Redesigning a minibinder for a Bacillales Aha1-like domain

A tyrosine on a loop of the target sits between two helices of the starting binder and touches both. The target is an Activator of Hsp90 ATPase homologue 1/2-like C-terminal domain-containing protein from Bacillales, and the minibinder has 93 residues.

Target: MTSQLSNVTKIRINKPAADVFEAFVDPDKLAQFWFAGSGRLEQGRTFIWRYEEYNAEVPIYIAELVQNERIVYHWGGENGGNLVTIKLYPEQPSTTVIEVTEQGFDANANSEQLRQDMIGNKEGWTYMLTCLKGYLEFGVKLRASLVF

Starting binder: SFVGVLKAGLKKRFLELLAEAKDFPLDAAFDDIDIFATEILKYARKNGKSDEELQRIKDSLAKAKQQLHHLYPKEEERREFFQELREAAKAAQ

Predicted starting complex, target first:
């Protein structure tokens, strides 16, 4: 992984870490703000995430799952692409900072393509984290209003 | 990445639309969604699709147009998308 780049995207959510964690792990909750998942996440297994509006699906491999603290997965399955690390930092009983790191961008890629990929990546995570905040704090669904 | 997953899904949708239009002319330049949609409907009708099937294809094209503009807001990006689509469709044959 020499010459790999990453993005870090954060948001504060006024809910306990357990609520934020469960929103990703439980496919019924995940679907309210992001992907329709094939099952409840478990460490060491691959799941299918679907985004029906765009006719999209992707396997994701759960490399690590630490209750209320961390989720680590690969886009594209066990031998797939970028690695995503989701960390949860409690700030008192009712507030959590969620930090998403996606890594694996090829620093040797064409510089314009790399720039566009990194911008789009940050944009996508910012959008998803905003949808998560809307869902958890206010019970609103922002997912279908996406324009990039 | 998330956005990359969405882009791959949109490309897949366009390939499925091409499959609805047997004998669609892949060698003809198409770099505009309205021309693409017109040609898809023309060849789908020629292939014997019912009025109901044609309406479903039309609705799918309208949705695909909206999504194409969302993920590729610049005209140049959309032209490149159609070039890549044509290459992918040729490789699949």
């Amino acid at each position: 992984m020499t010459s790999q780049l990453s993005n870090v995207t954060k948001i504060r959510i006024n809910k306990p870490a357990a609520d934020v964690f469960e929103a990703f792990v439980d496919p019924d909750k995940l679907a309210q703000f992001w992907f329709a998942g094939s099952g409840r996440l478990e460490q060491g297994r691959t799941f299918i995430w679907r985004y029906e509006e765009y006719n999209a699906e992707v396997p994701i491999y759960i490399a690590e799952l630490v209750q209320n603290e961390r989720i680590v997965y690969h886009w594209g399955g066990e031998n797939g692409g970028n690695l995503v690390t989701i960390k949860l930092y409690p700030e008192q009983p009712s507030t959590t900072v969620i930090e998403v790191t996606e890594q694996g961008f090829d620093a040797n890629a064409n510089s314009e393509q790399l720039r566009q990929d990194m911008i789009g990546n940050k944009e996508g995570w910012t959008y998803m984290l905003t949808c998560l905040k809307g869902y958890l704090e206010f019970g609103v669904k922002l997912r279908a209003s996406l324009v990039f | 990445s998330f956005v990359g997953v969405l882009k791959a899904g949109l490309k897949k949708r366009f390939l499925e639309l091409l499959a609805e239009a047997k004998d669609f002319p892949l060698d003809a330049a198409f770099d505009d969604i309205d021309i693409f949609a017109t040609e898809i409907l023309k060849y789908a009708r020629k292939n014997g699709k019912s009025d109901e099937e044609l309406q479903r294809i039309k609705d799918s094209l309208a949705k695909a147009k909206q999504q194409l503009h969302h993920l590729y807001p610049k005209e140049e990006e959309r032209r490149e998308f159609f070039q890549e689509l044509r290459e992918a469709a040729k490789a699949a044959q």

That tyrosine is Y54, flanked by E53 and N55. The target also offers an aromatic patch around W34, F35, Y51 and W75, and a tail ending in L146, V147 and F148. Every structure and every effect on binding here is computed, not measured. Each variant applies swaps to the running best binder and is compared with it.

Problem: Binder H70, in helix 3, rests against target V147. Could H to N at position 70 boost predicted affinity?

Solution: Yes, it likely does, and this variant becomes the running best. N70 keeps the V147 contact and hydrogen bonds to target Y54 and the L146 backbone, while its own backbone bonds to that of F148. The compact amide seems well suited to bridging loop and tail.

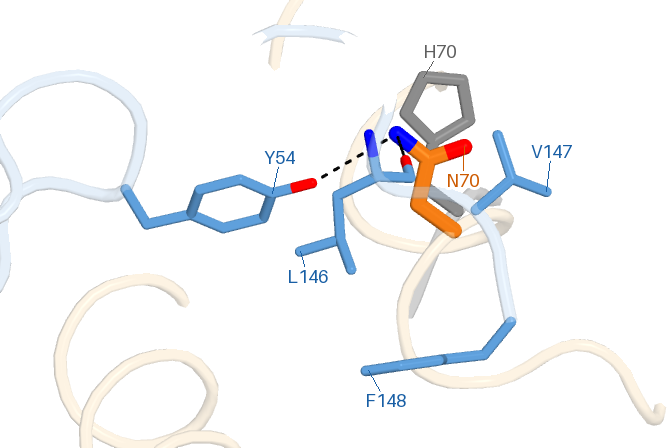
H to N at position 70 beside target Y54, L146, V147 and F148, with the old side chain gray, the new one orange and target residues blue. Dashes in these pictures mark polar contacts in a single prediction; the discussion ignores those that don't recur across predictions.

Problem: Binder L6, in helix 1, lies against target Y51 and Y54, while loop residue L26 has no lasting contact. After L to K at position 6 and L to P at position 26, does the binder attach better?

Solution: No, it is predicted to attach far less well. K6 keeps both tyrosines and reaches target F148, but binder N70 loses its bonds to Y54 and L146. A charge among aromatic rings may be costly, or proline may disturb the fold.

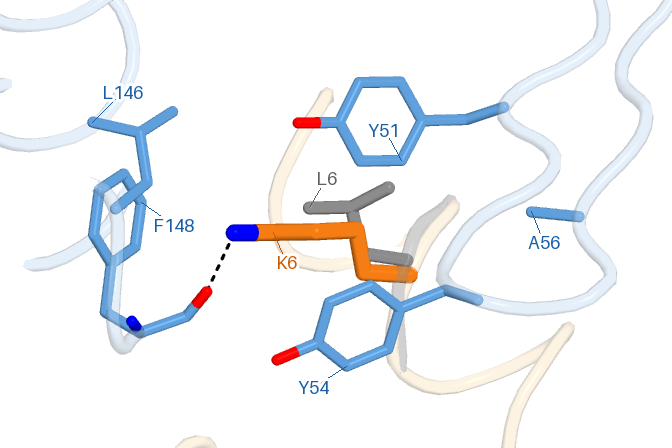
L to K at position 6, with target Y51, Y54 and F148.

Problem: Binder Q67, in helix 3, touches target Y54 and bonds to the E53 backbone. How is binding affected by Q to M at position 67 with L to I at position 6, beside target Y51 and Y54?

Solution: Its computed favourability goes down. I6 adds contact with target F148, but M67 cannot make the E53 bond, and binder R13 and N70 also lose bonds. Extra nonpolar contact apparently fails to compensate.

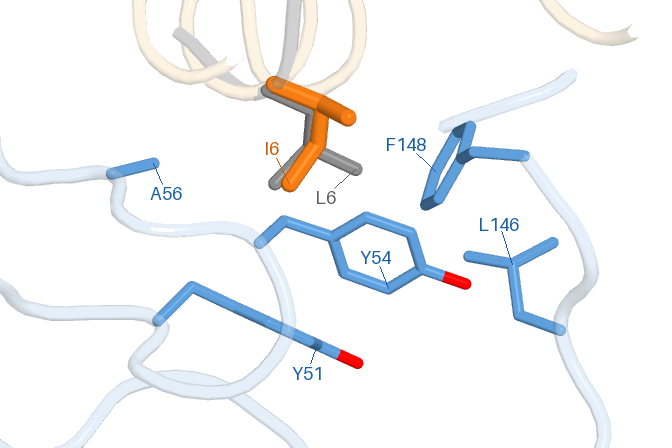
L to I at position 6, with target Y51, Y54 and F148.

Problem: Binder E16, in helix 1, hydrogen bonds to target N55. Would E to K at position 16 help or hurt?

Solution: Neither, really, in the model, so E16 stays. K16 only grazes N55, which suggests that this peripheral bond is worth little alone.

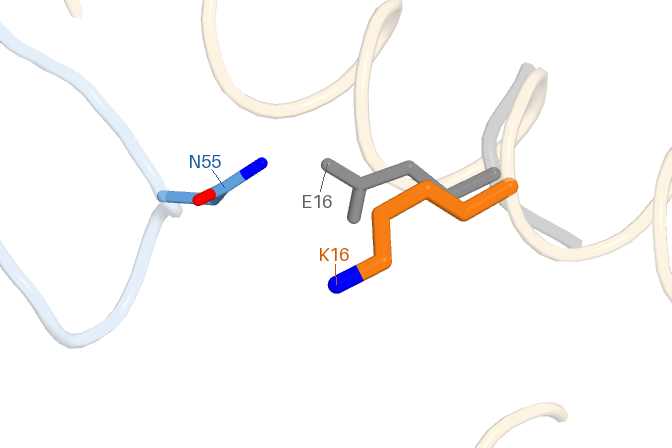
E to K at position 16, with target N55.

Problem: In helix 1, binder F2 nestles against the aromatic patch and target G124, V5 touches target F35, V58 and W75, and E16 bonds to N55. Could F to I at position 2, V to G at position 5 and E to A at position 16 boost affinity?

Solution: No, predicted binding falls sharply. I2 keeps only W34 and Y51, G5 makes scant contact, A16 makes none that lasts, and the binder shifts. Lost hydrophobic bulk is the likely cause.

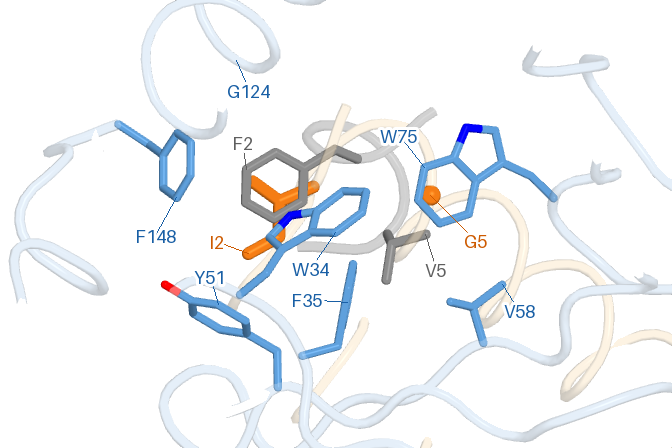
F to I at position 2 and V to G at position 5, with target W34, F35, Y51, V58 and W75.

Problem: Binder V3, in helix 1, touches target F148, and K63, in helix 3, brushes target E53. After V to L at position 3 and K to H at position 63, does the binder attach better?

Solution: No, it is expected to attach about as before, and neither swap is kept. L3 adds target G120 and H63 still just brushes E53, so both spots seem tolerant.

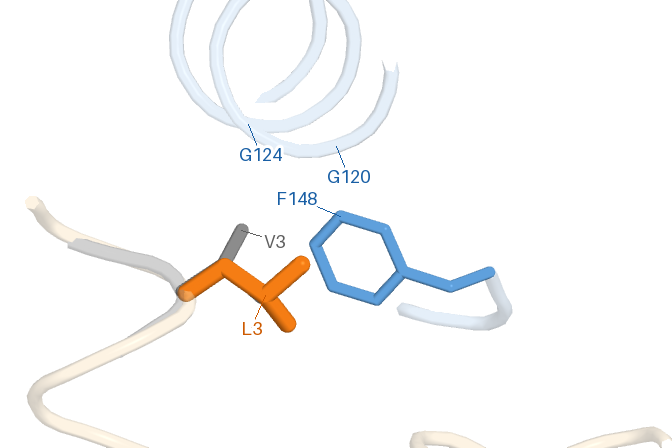
V to L at position 3, with target G120 and F148.

Problem: Binder S1, at the chain's start, skims target W75, E102 and N121. G9, in helix 1, skims target Y54, N55 and A56, and N70 bridges loop and tail. How is binding affected by S to W at position 1, G to T at position 9 and N to V at position 70?

Solution: Predicted favourability drops steeply, and the model finds no reliable placement for the binder. Crowding at 1 or 9 and loss of the amide at 70 are all plausible causes.

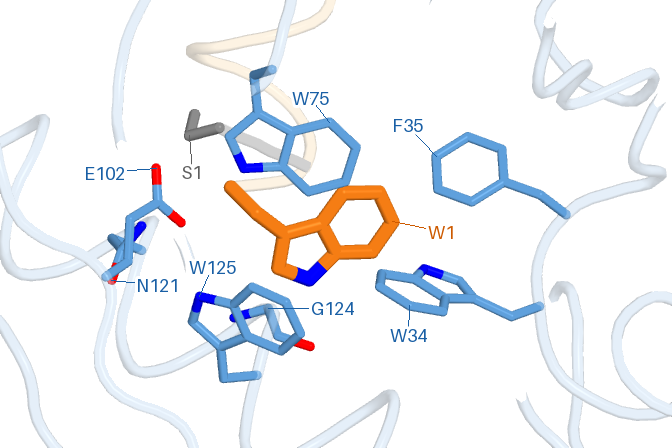
S to W at position 1, with target W75, E102 and N121.

Problem: Binder F2 sits in the aromatic patch and G9 skims the Y54 loop. Would F to S at position 2 with G to A at position 9 help or hurt?

Solution: Hurt, and badly, by prediction. S2 keeps only target W34 and F35. A9 meets target A56, while binder L10 and K12 lose their bonds to the loop. Serine probably underfills the patch, and even a methyl at 9 may push the loop away.

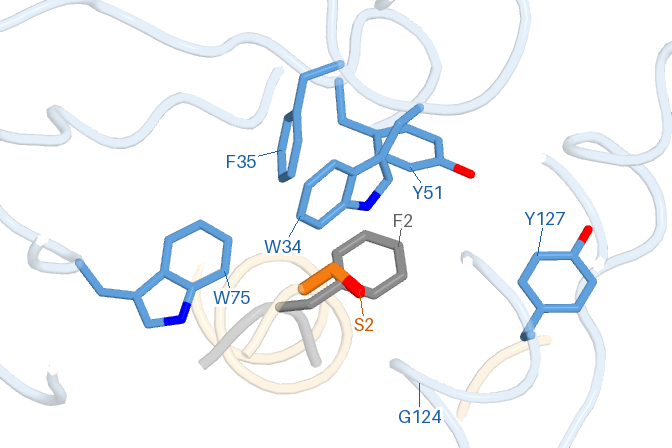
F to S at position 2, with target W34, F35, Y51 and W75.

Problem: Binder L10, in helix 1, shares a backbone bond with target Y54. Y43, in helix 2, has no lasting contact, and Q67 holds target E53 and Y54. Could L to V at position 10, Y to R at position 43 and Q to N at position 67 boost affinity?

Solution: Yes, the model suggests so, and all three enter the running best. V10 lies against Y54, N67 keeps glutamine's contacts, and R43 stays off the interface. Binder K63 now meets E53, though R13 loses its bond there. Shorter side chains may seat the loop better, but no single swap can take credit.

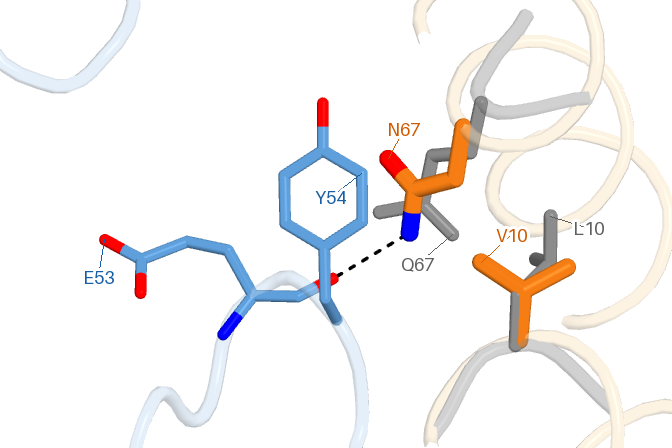
Q to N at position 67 and L to V at position 10, with target E53 and Y54.

Problem: Binder F2 occupies the aromatic patch, L6 touches target Y51 and Y54, and G9 skims the loop. After F to Y at position 2, L to K at position 6 and G to P at position 9, does the binder attach better?

Solution: No, predicted attachment is much poorer, with no dependable binding arrangement. Proline may break helix 1, and the other swaps bring polar groups into nonpolar surroundings.

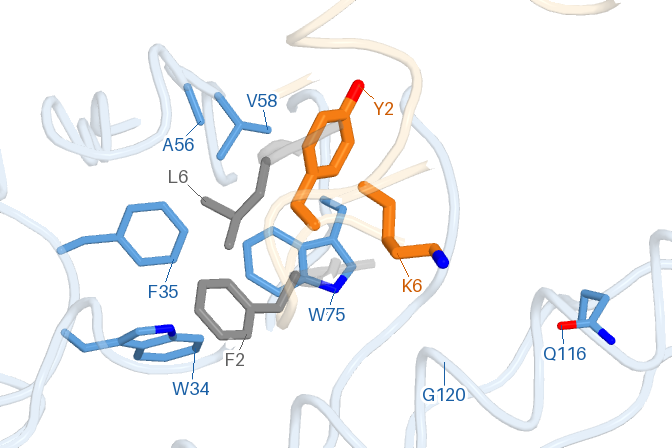
F to Y at position 2 and L to K at position 6, with target W34, F35, V58 and W75.

Problem: Binder S1 skims target W75, E102 and N121, K63 touches target E53, and N67 holds E53 and Y54. How is binding affected by S to A at position 1, K to E at position 63 and N to A at position 67?

Solution: Computed favourability is essentially unaffected, so the running best stands. A1 meets W75 and bonds to E102 through its backbone. A67 keeps Y54, but positions 63 and 67 both release E53. Either gains offset losses, or E53 matters little.

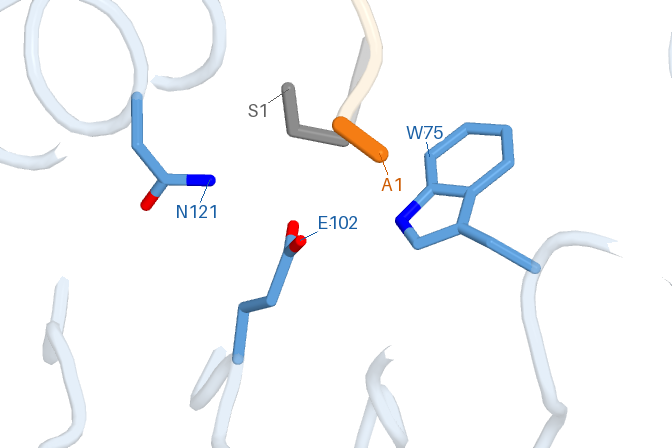
S to A at position 1, with target W75, E102 and N121.

Problem: In helix 1, binder R13 leans on target N55 and F14 has no lasting contact. Would R to S at position 13 with F to L at position 14 help or hurt?

Solution: Help, in the prediction, and both join the running best. S13 hydrogen bonds to N55, although binder K12 loses its bond to that residue's backbone. A short hydroxyl may suit N55 better than a long, flexible arginine. L14 stays off the interface but could contribute through the fold.

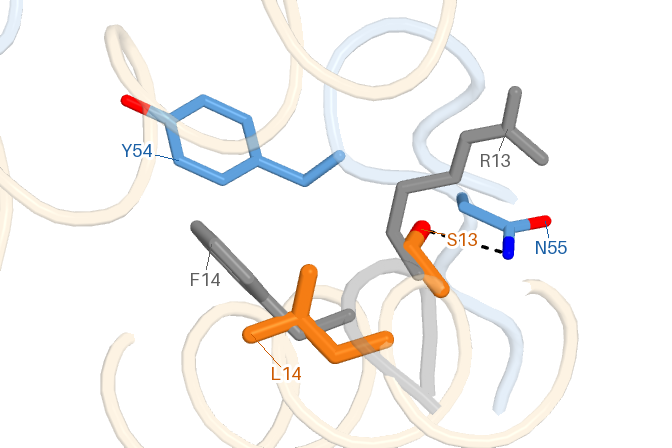
R to S at position 13 and F to L at position 14, with target Y54 and N55.

Problem: Binder L6 touches target Y51 and Y54, G9 skims the loop, and E16 bonds to target N55. Could L to M at position 6, G to E at position 9 and E to D at position 16 boost affinity?

Solution: No, it likely plummets, and the model cannot place the binder with confidence. Glutamate at 9 is the main suspect, since there seems little room for it.

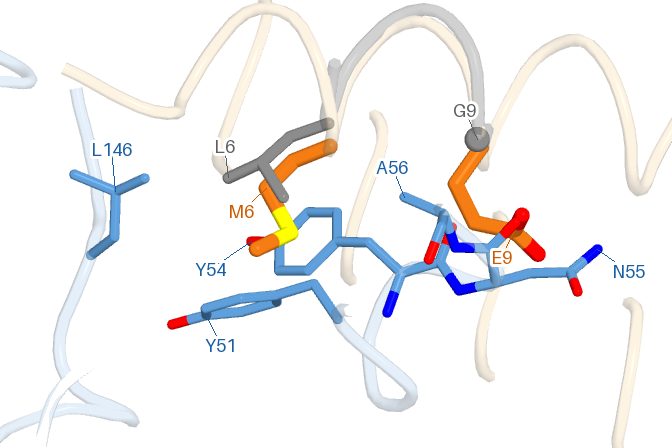
L to M at position 6 and G to E at position 9, laid onto the earlier design's pose, with target Y51, Y54, N55 and A56.

Problem: Binder K12, in helix 1, lies along target N55. After K to Y at position 12, does the binder attach better?

Solution: No, it is predicted to attach less well. Y12 hardly reaches N55, and binder E16 loses its bond there. A stiff ring may follow this polar edge less easily than lysine.

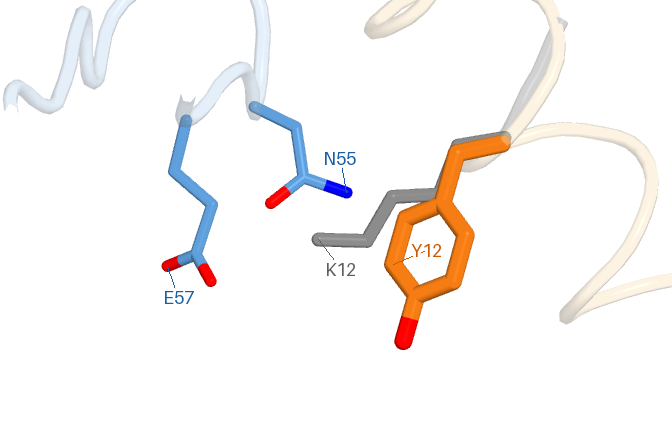
K to Y at position 12, with target N55 and E57.

Problem: Binder F2 fills the aromatic patch, now also reaching target Y127, and N70 bonds to target Y54 and F148. How is binding affected by F to M at position 2 and N to I at position 70?

Solution: Modelled favourability goes down. M2 keeps only target W34 and G124, and I70 merely brushes loop and tail. Hydrophobicity alone seems to replace neither the ring nor the amide.

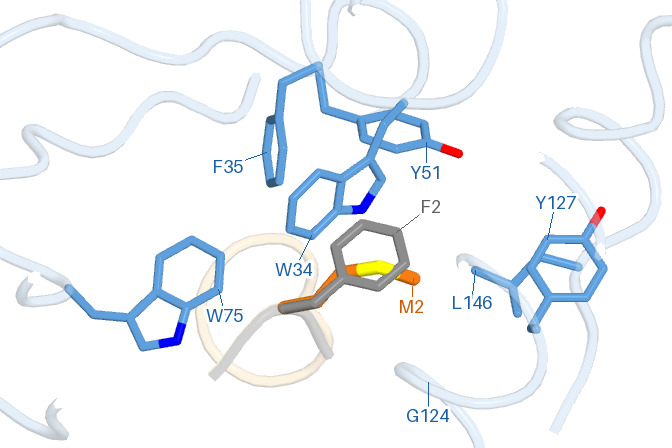
F to M at position 2, with target W34, F35, Y51, W75, G124 and Y127.

Problem: Binder N67 holds target E53 and Y54, and N70 links Y54 to the tail. Would N to Q at position 67 with N to H at position 70, both starting residues, help or hurt?

Solution: Hurt, the model predicts. Q67 keeps the same contacts, but H70 retains only target V147. The lost bonds at 70 probably explain it, matching the first variant in reverse.

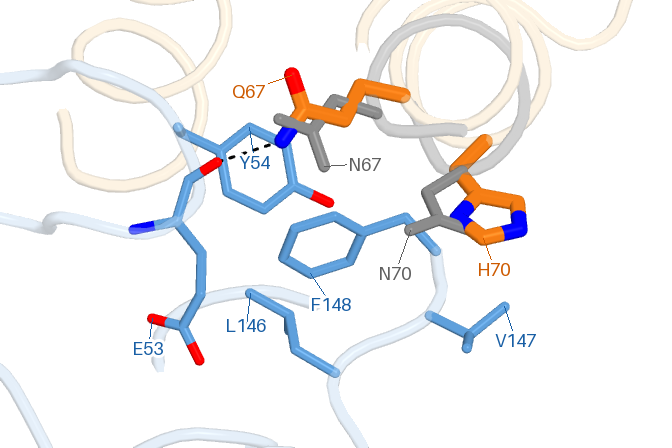
N to H at position 70 and N to Q at position 67, with target E53, Y54, V147 and F148.

Problem: Binder G9 skims target Y54, N55 and A56, and N67 holds E53 and Y54. Could G to R at position 9 with N to S at position 67 boost affinity?

Solution: No, expected binding falls a long way. R9 presses on N55 and A56, S67 loses the E53 bond, and binder V5 leaves target F35 and W75. Since an earlier variant lost that bond without harm, arginine prying helix 1 away is the likelier cause.

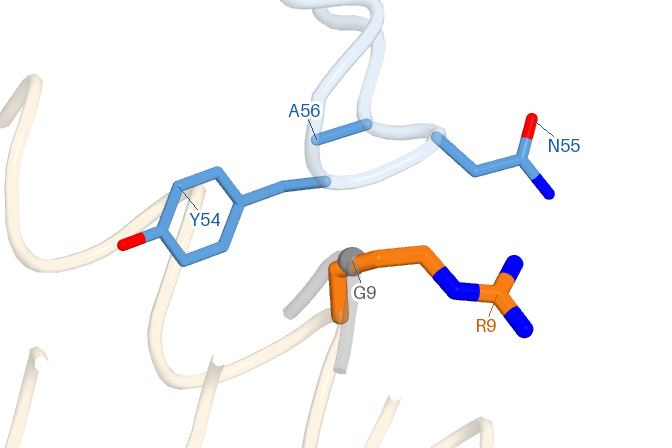
G to R at position 9, with target Y54, N55 and A56.

The overall best carries V10, S13, L14, R43, N67 and N70. It is predicted to bind far better than the start, with a confidently modelled interface.

Final binder: SFVGVLKAGVKKSLLELLAEAKDFPLDAAFDDIDIFATEILKRARKNGKSDEELQRIKDSLAKAKQNLHNLYPKEEERREFFQELREAAKAAQ

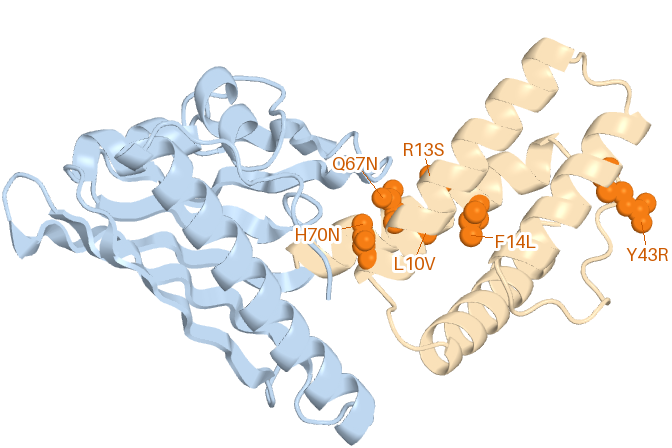
The final complex, with the target pale blue, the binder pale orange and side chains that differ from the start as orange spheres.

Against this target, the predictions favor phenylalanine at binder position 2 and valine at 5 for the aromatic patch, leucine at 6 against target Y51 and Y54, and glycine at 9 where helix 1 passes the loop. Every variant that changed these fared worse, though always with other swaps present. The clearest gain is asparagine at 70, bonding to target Y54 and the tail.

The predictions also favor nonpolar V10 and L71 against target Y54, polar N67 beside E53, and flexible K12 with small, polar S13 along N55. Binder positions 3, 16 and 63 look more forgiving. The things to avoid appear to be any side chain at 9, loss of the ring at 2, a charge at 6, a bulky ring at 12 and a nonpolar residue at 70.